The binder covers a patch of β-strands on its target, a DUF4426 domain-containing protein from Comamonadaceae, along with neighboring helical and loop segments. This surface mixes hydrophobic side chains with polar and charged ones.

The target's sequence is: MRPLPRLIAALALAACAASSQAQVHKTRQGDHLLRSSTVASNRIDPATAAQHGIEPAASRAVLNVLVLRRGGAADTPVAAAVTASMQNLAGVRRDISLREVNENGRVSYVGSYDFLPREVIDFEITALPDGAPPGSMLKLSYRERMWRY

The starting design is a 64-residue minibinder: DHPLLKYLSEQELRVAVTLLLAFGGKPVRALIRSIVGDDPELIEAIHKDFIEYMKEKYGENFDD

Co-folded model of the target and the binder:
Amino acid sequence: MRPLPRLIAALALAACAASSQAQVHKTRQGDHLLRSSTVASNRIDPATAAQHGIEPAASRAVLNVLVLRRGGAADTPVAAAVTASMQNLAGVRRDISLREVNENGRVSYVGSYDFLPREVIDFEITALPDGAPPGSMLKLSYRERMWRY
Amino acid sequence: DHPLLKYLSEQELRVAVTLLLAFGGKPVRALIRSIVGDDPELIEAIHKDFIEYMKEKYGENFDD
Repeated sequence: MRPLPRLIAALALAACAASSQAQVHKTRQGDHLLRSSTVASNRIDPATAAQHGIEPAASRAVLNVLVLRRGGAADTPVAAAVTASMQNLAGVRRDISLREVNENGRVSYVGSYDFLPREVIDFEITALPDGAPPGSMLKLSYRERMWRY
Repeated sequence: DHPLLKYLSEQELRVAVTLLLAFGGKPVRALIRSIVGDDPELIEAIHKDFIEYMKEKYGENFDD
């Protein structure tokens, strides 16, 4: 049995159907692609969240950063020095702590951050692929509106 | 062609994409189960269609 306040929750979810609970942004420089993905932490099953040290909450999101090197037959995930920061419209800047993870042979970088309902956040993601010269640094900047549904 | 993706809304599909990229296939299967119920054969069939969609849309190897 699914325990929920069915009528009120259904109306609220329908009103916010055009949600942005999961977003992907990407940029390319040379042979590398930098991809940023986000998801609301409460969309992650409890076992997976616990495995990654993430406490689900309505106003917590998870960031994944993936760096790919273009290959002939397939793109290959590569390790990189990755940074992530966020700044709201009030000018409050916070760094997002990232951990290196390996899922099914794919290396990426995962962290979580808290937000206020309907907050507008500027994200800045940088990645320097391991062994690449400093001029190969990829930078991805974008703005998102955060909300809980 | 991905006929079983009709079970996922556009929002759920976006969630599934991010879950796969960040955490692999287990949380994607958990999401599918929450939508269609505990039907293991249907869950795996939808997941297979989703993996094929990911390969077509993003050009990446997502075999889990």

All structures and outcomes here are computed predictions, and none is a laboratory measurement. Each round makes a substitution in the working design, the best binder so far.

## Round 1: K6S

Binder Lys6, in helix 1, has no lasting contact with the target. Does a serine here make any difference?

K6S ranks worse and is dropped. The variant has no reliable placement on the target, which the contacts do not explain. Serine's lower helix propensity may play a part.

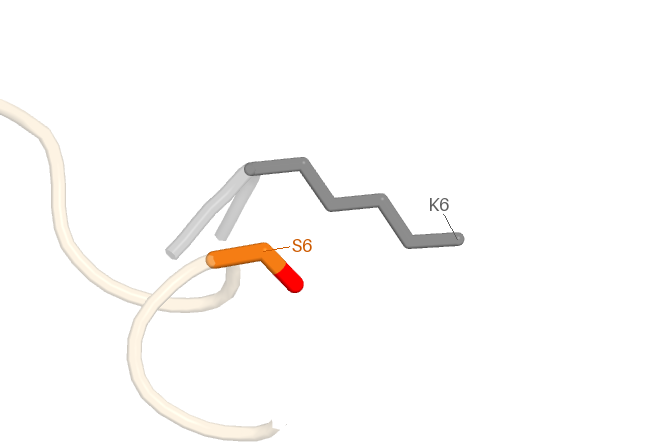
K6S is shown with the old side chain gray and the new one orange; target residues, blue in close-ups, are too distant to appear. In every panel, a dashed line is a polar contact in that particular model; the text counts only contacts that most of the models share.

## Round 2: F23H

Binder Phe23, in helix 2, nestles among target Ile44, Thr48, His52, Ile54 and Val62. How does histidine's ring fare there?

F23H is predicted to weaken binding greatly, so phenylalanine stays. No dependable complex emerges, probably because a smaller, more polar ring suits this largely hydrophobic pocket poorly.

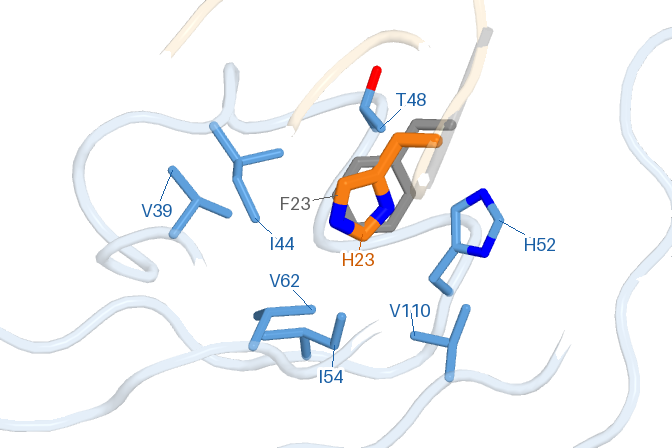
F23H is overlaid on the earlier pose, among target Val39, Ile44, Thr48, His52, Ile54, Val62 and Val110.

## Round 3: P27A

In helix 3, binder Pro27 rests against target Thr48. What happens when it becomes alanine?

P27A is predicted to strengthen binding and enters the working design. Ala27 still meets Thr48, so the gain may arise within the binder, as alanine generally suits a helix better than proline does.

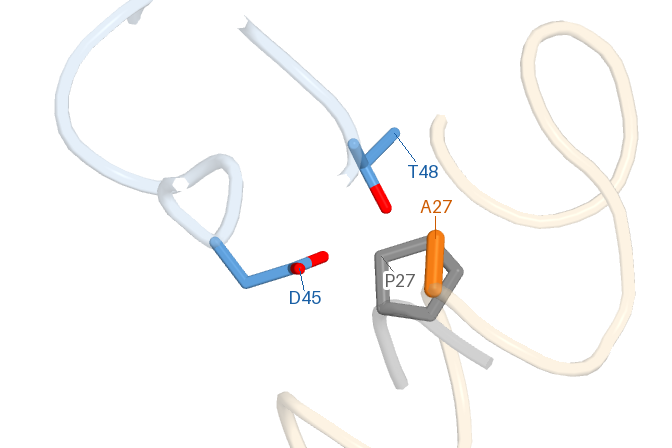
P27A is shown beside target Asp45 and Thr48.

## Round 4: E60N

Binder Glu60, in a loop, now forms a salt bridge with target Arg35. What does a shorter, neutral asparagine do?

The variant ranks better, and E60N is carried forward. Asn60 makes no persistent target contact, so the contacts leave the gain unexplained. Asparagine may simply fit the loop's shape more easily.

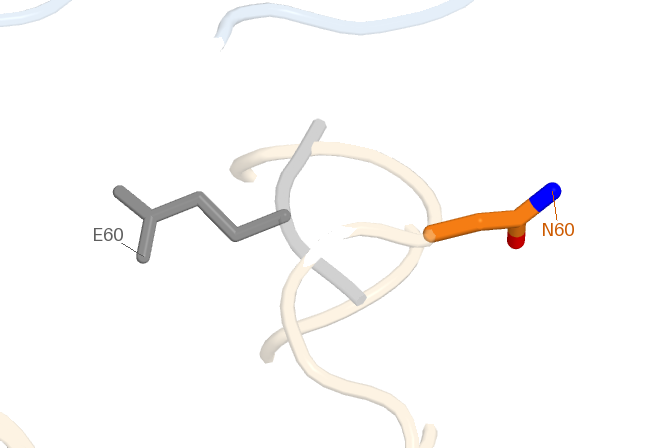
E60N is shown with the old binder overlaid on the new pose and no target residue close enough to draw.

## Round 5: A27Q

Binder Ala27 now only grazes target Asp45 and Thr48. How does the longer, polar glutamine compare?

The result is expected to be a far weaker binder, and alanine remains. The variant cannot be placed with confidence. Since alanine and proline are both compact, there may be little room here.

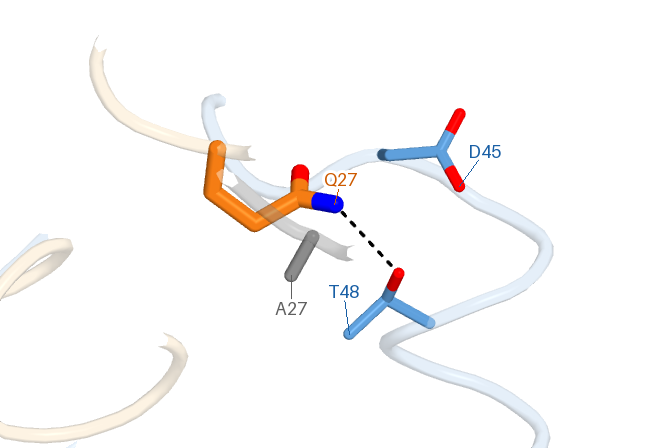
A27Q is shown next to target Asp45 and Thr48.

## Round 6: N61F

Binder loop residue Asn61 lightly brushes target Asp75, Thr76, Pro77 and Arg106. What comes of an aromatic ring here?

N61F ranks about the same and is not kept. Phe61 lies against Thr76, Pro77 and Arg106, but the binder shifts and its Leu19 loses contact with target Val39. The gain and loss may cancel.

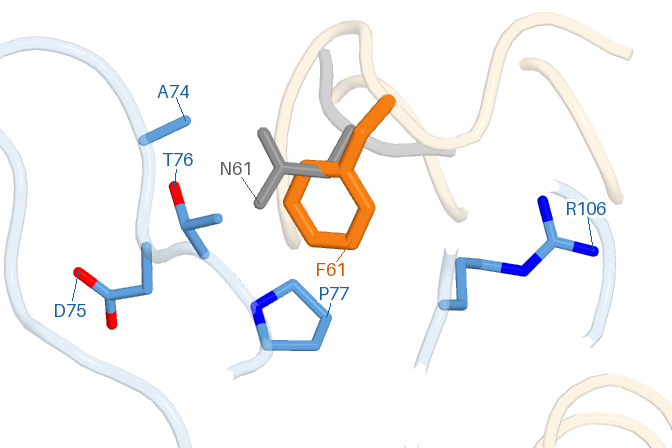
N61F is shown with target Ala74, Asp75, Thr76, Pro77 and Arg106.

## Round 7: D64Q

The binder's C-terminal Asp64 touches and hydrogen-bonds to target Asn104, and forms a salt bridge with target Arg106. What if it becomes glutamine?

D64Q is predicted to diminish binding sharply and is set aside. The binder moves, leaving Gln64 without a steady partner. In this particular design, the charge pair may help hold the binder in position.

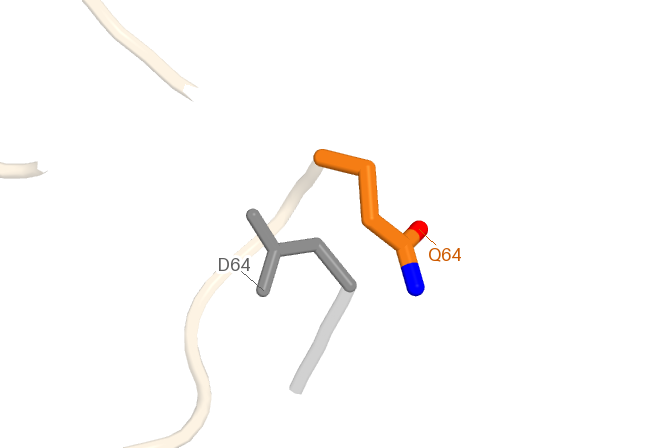
D64Q is shown with the old binder overlaid on the new pose and no target residue within drawing range.

## Round 8: V15D

Binder Val15, in helix 2, leans on target Val39. How is a negatively charged aspartate received?

V15D is predicted to boost binding and joins the working design. Asp15 keeps the contact with Val39 and adds a salt bridge to target Arg43. Pairing a charge without giving up the packing probably accounts for the gain.

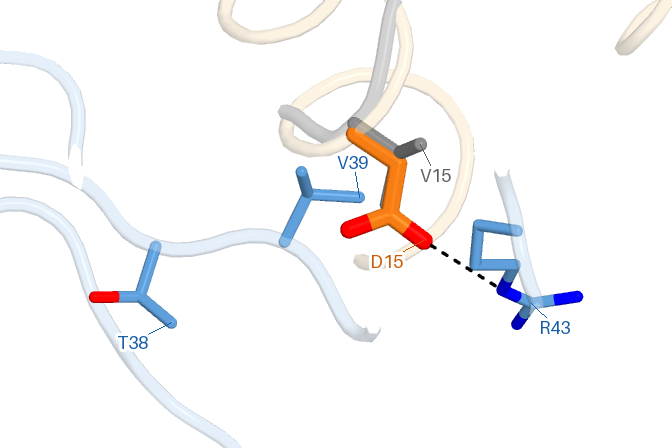
V15D is shown with target Thr38, Val39 and Arg43.

## Round 9: A30P

Binder Ala30, in helix 3, sits against target Asp45. What does proline change?

Predicted binding is essentially unchanged, and alanine stays. Pro30 still meets Asp45. Elsewhere, binder Lys26 gains a salt bridge with target Glu103 while binder Phe23 loses target Val62, perhaps an even trade.

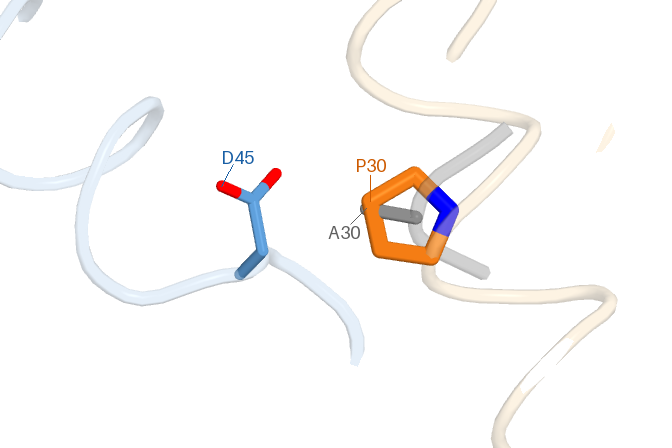
A30P is shown beside target Asp45.

## Round 10: F23I

Binder Phe23 now contacts target Val110 as well as Ile44, Thr48, His52, Ile54 and Val62. How does isoleucine, also hydrophobic, compare?

F23I ranks far worse and is discarded. With no trustworthy bound arrangement, the reason is uncertain, but a shorter, branched side chain probably cannot fill the space that the flat ring occupies.

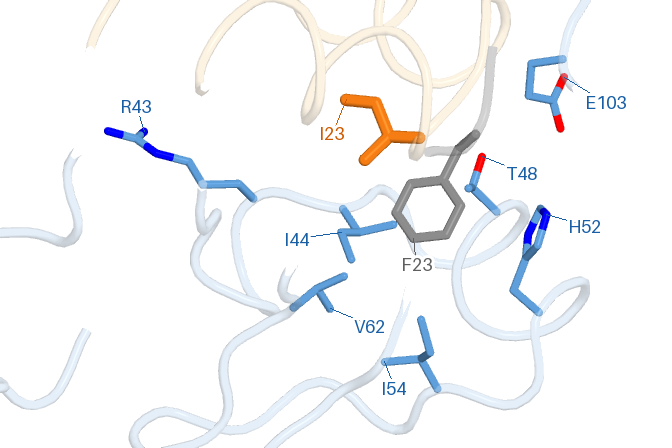
F23I is overlaid on the earlier pose, near target Arg43, Ile44, Thr48, His52, Ile54, Val62 and Glu103.

## Round 11: Y58S

Binder Tyr58, in helix 4, hydrogen-bonds to target Arg35 and lies against target Leu68. What follows from shrinking it to serine?

The ranking hardly moves, and tyrosine is retained. The binder shifts, and Ser58 only skims target Ala74 and Asp75. Binder Phe62 leaves target Arg106 for Arg35 and Leu68, and binder Asp63 pairs with target Arg28. This may compensate both for the missing ring and for binder Asn61 losing its hydrogen bonds to target Asp75 and Arg106.

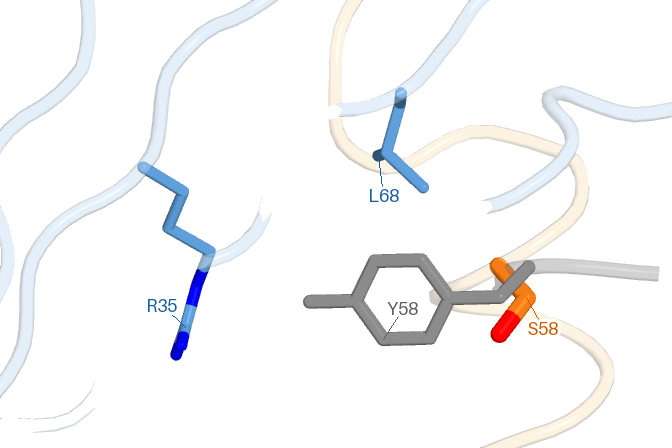
Y58S is shown with target Arg35 and Leu68.

## Round 12: D64Q

Binder Asp64 still engages target Asn104 and Arg106. How does glutamine fare now that the working design carries V15D?

This time D64Q ranks about the same, and it is not adopted. Gln64 touches Asn104 and hydrogen-bonds through its backbone to Arg106, while binder Phe62 gains contact with target Leu68. The salt bridge from binder Asp15 may make the one at the tail less necessary, suggesting that a substitution's effect depends on the rest of the design.

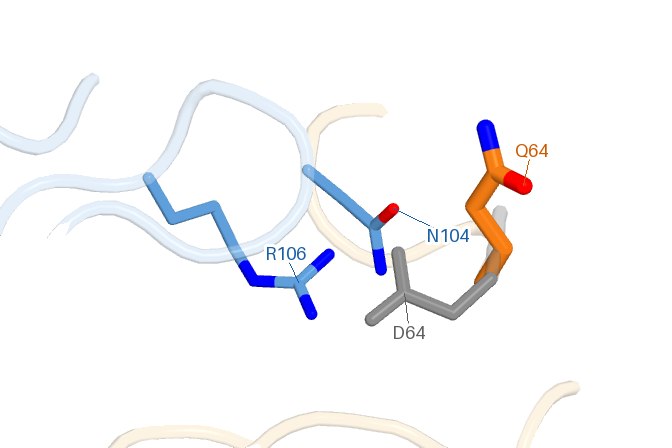
D64Q is shown beside target Asn104 and Arg106.

## Round 13: T18N

Binder Thr18, in helix 2, hydrogen-bonds to target Ser37 and rests on target Val39. What does asparagine make of these partners?

T18N is predicted to weaken binding, so threonine stays. Asn18 keeps both interactions and reaches target Asn64, and binder Tyr58 picks up target Leu66. However, binder Leu19, Phe23 and Asn61 lose their respective contacts with target Val39, Val62 and Asp75, which may outweigh the additions.

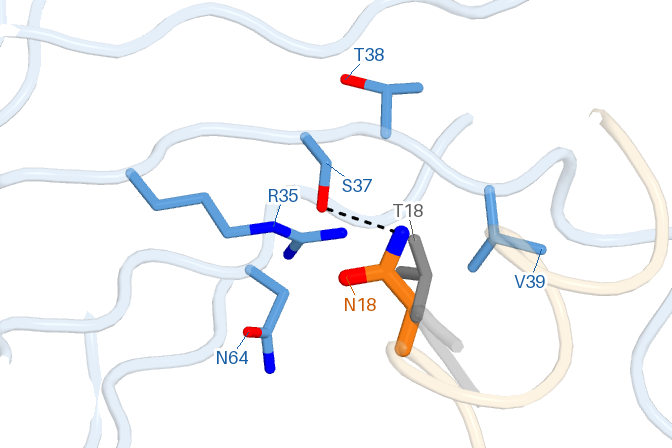
T18N is shown among target Arg35, Ser37, Thr38, Val39 and Asn64.

## Round 14: G24H

Binder Gly24, in the loop after helix 2, makes faint contact with target Glu103. What is the effect of a histidine side chain?

G24H is expected to give a much weaker binder, and glycine is kept. No convincing binding mode appears. The turn may need glycine's unusual backbone freedom, or it may lack space for a ring.

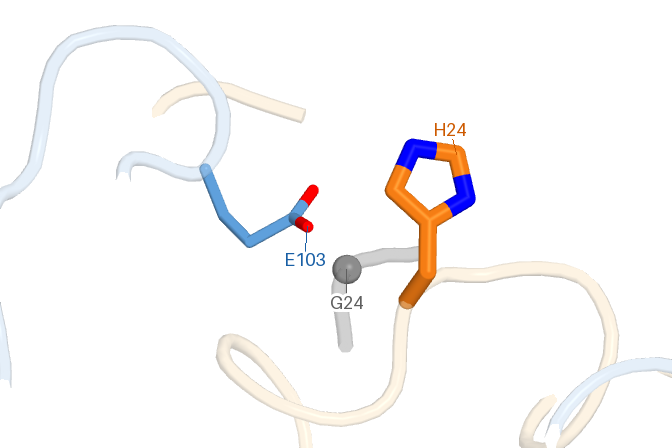
G24H is overlaid on the earlier pose, beside target Glu103.

## Round 15: F23Y

Binder Phe23 remains among target Ile44, Thr48, His52, Ile54, Val62 and Val110. What happens with tyrosine, which keeps the ring and adds a hydroxyl?

The variant ranks far worse and is dropped. Its position on the target is unresolved. The hydroxyl plausibly crowds the pocket or becomes buried without a hydrogen-bond partner.

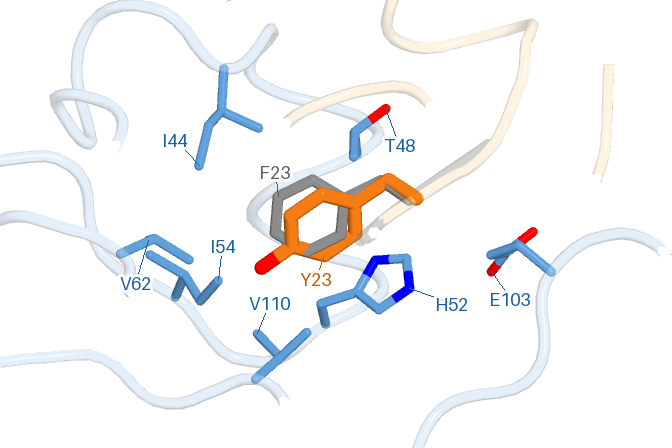
F23Y is overlaid on the earlier pose, among target Ile44, Thr48, His52, Ile54, Val62, Glu103 and Val110.

## Round 16: F23D

With binder Phe23 touching those same target residues, how does aspartate do in its place?

F23D is predicted to diminish binding severely, leaving the working design unchanged. No reliable complex results. Aspartate likely leaves much of the pocket empty, and burying its charge would be costly.

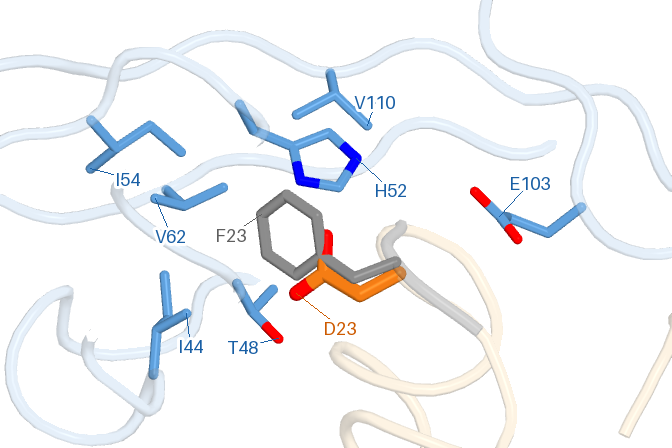
F23D is overlaid on the earlier pose, with target Ile44, Thr48, His52, Ile54, Val62, Glu103 and Val110.

The best design overall carries V15D+P27A+E60N and ranks far better than the start, with a confidently predicted interface. Its sequence is: DHPLLKYLSEQELRDAVTLLLAFGGKAVRALIRSIVGDDPELIEAIHKDFIEYMKEKYGNNFDD

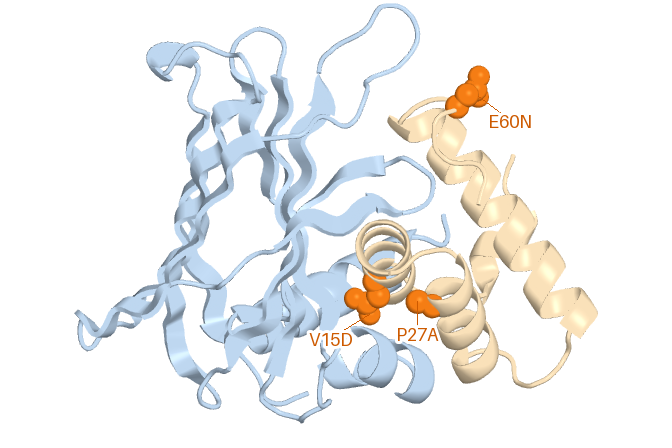
The final complex shows the target in pale blue and the binder in pale orange, with the side chains of V15D+P27A+E60N as orange spheres.

Against this target, the predictions favor a binder whose helix 2 carries the core of the interface. Phe23 fills the hydrophobic pocket around target Ile44, Ile54 and Val62. Binder Asp15 supplies a negative charge for target Arg43, binder Thr18 offers a small hydrogen-bonding side chain to target Ser37, and binder Leu19 adds hydrophobic contact with target Val39.

Around that core, they favor glycine at binder position 24, alanine at 27 and asparagine over glutamate at 60. The binder's aromatic Tyr58 and Phe62 and polar Asn61 and Asp64 extend the interface. Positions 58 and 61 each tolerate the replacement tried, while 64 tolerates glutamine only alongside Asp15.

The predictions weigh most heavily against histidine, isoleucine, tyrosine or aspartate at binder position 23, and against the bulkier residues tried at 24 and 27. They also disfavor asparagine at 18, despite its added contact, and serine at 6, away from the interface.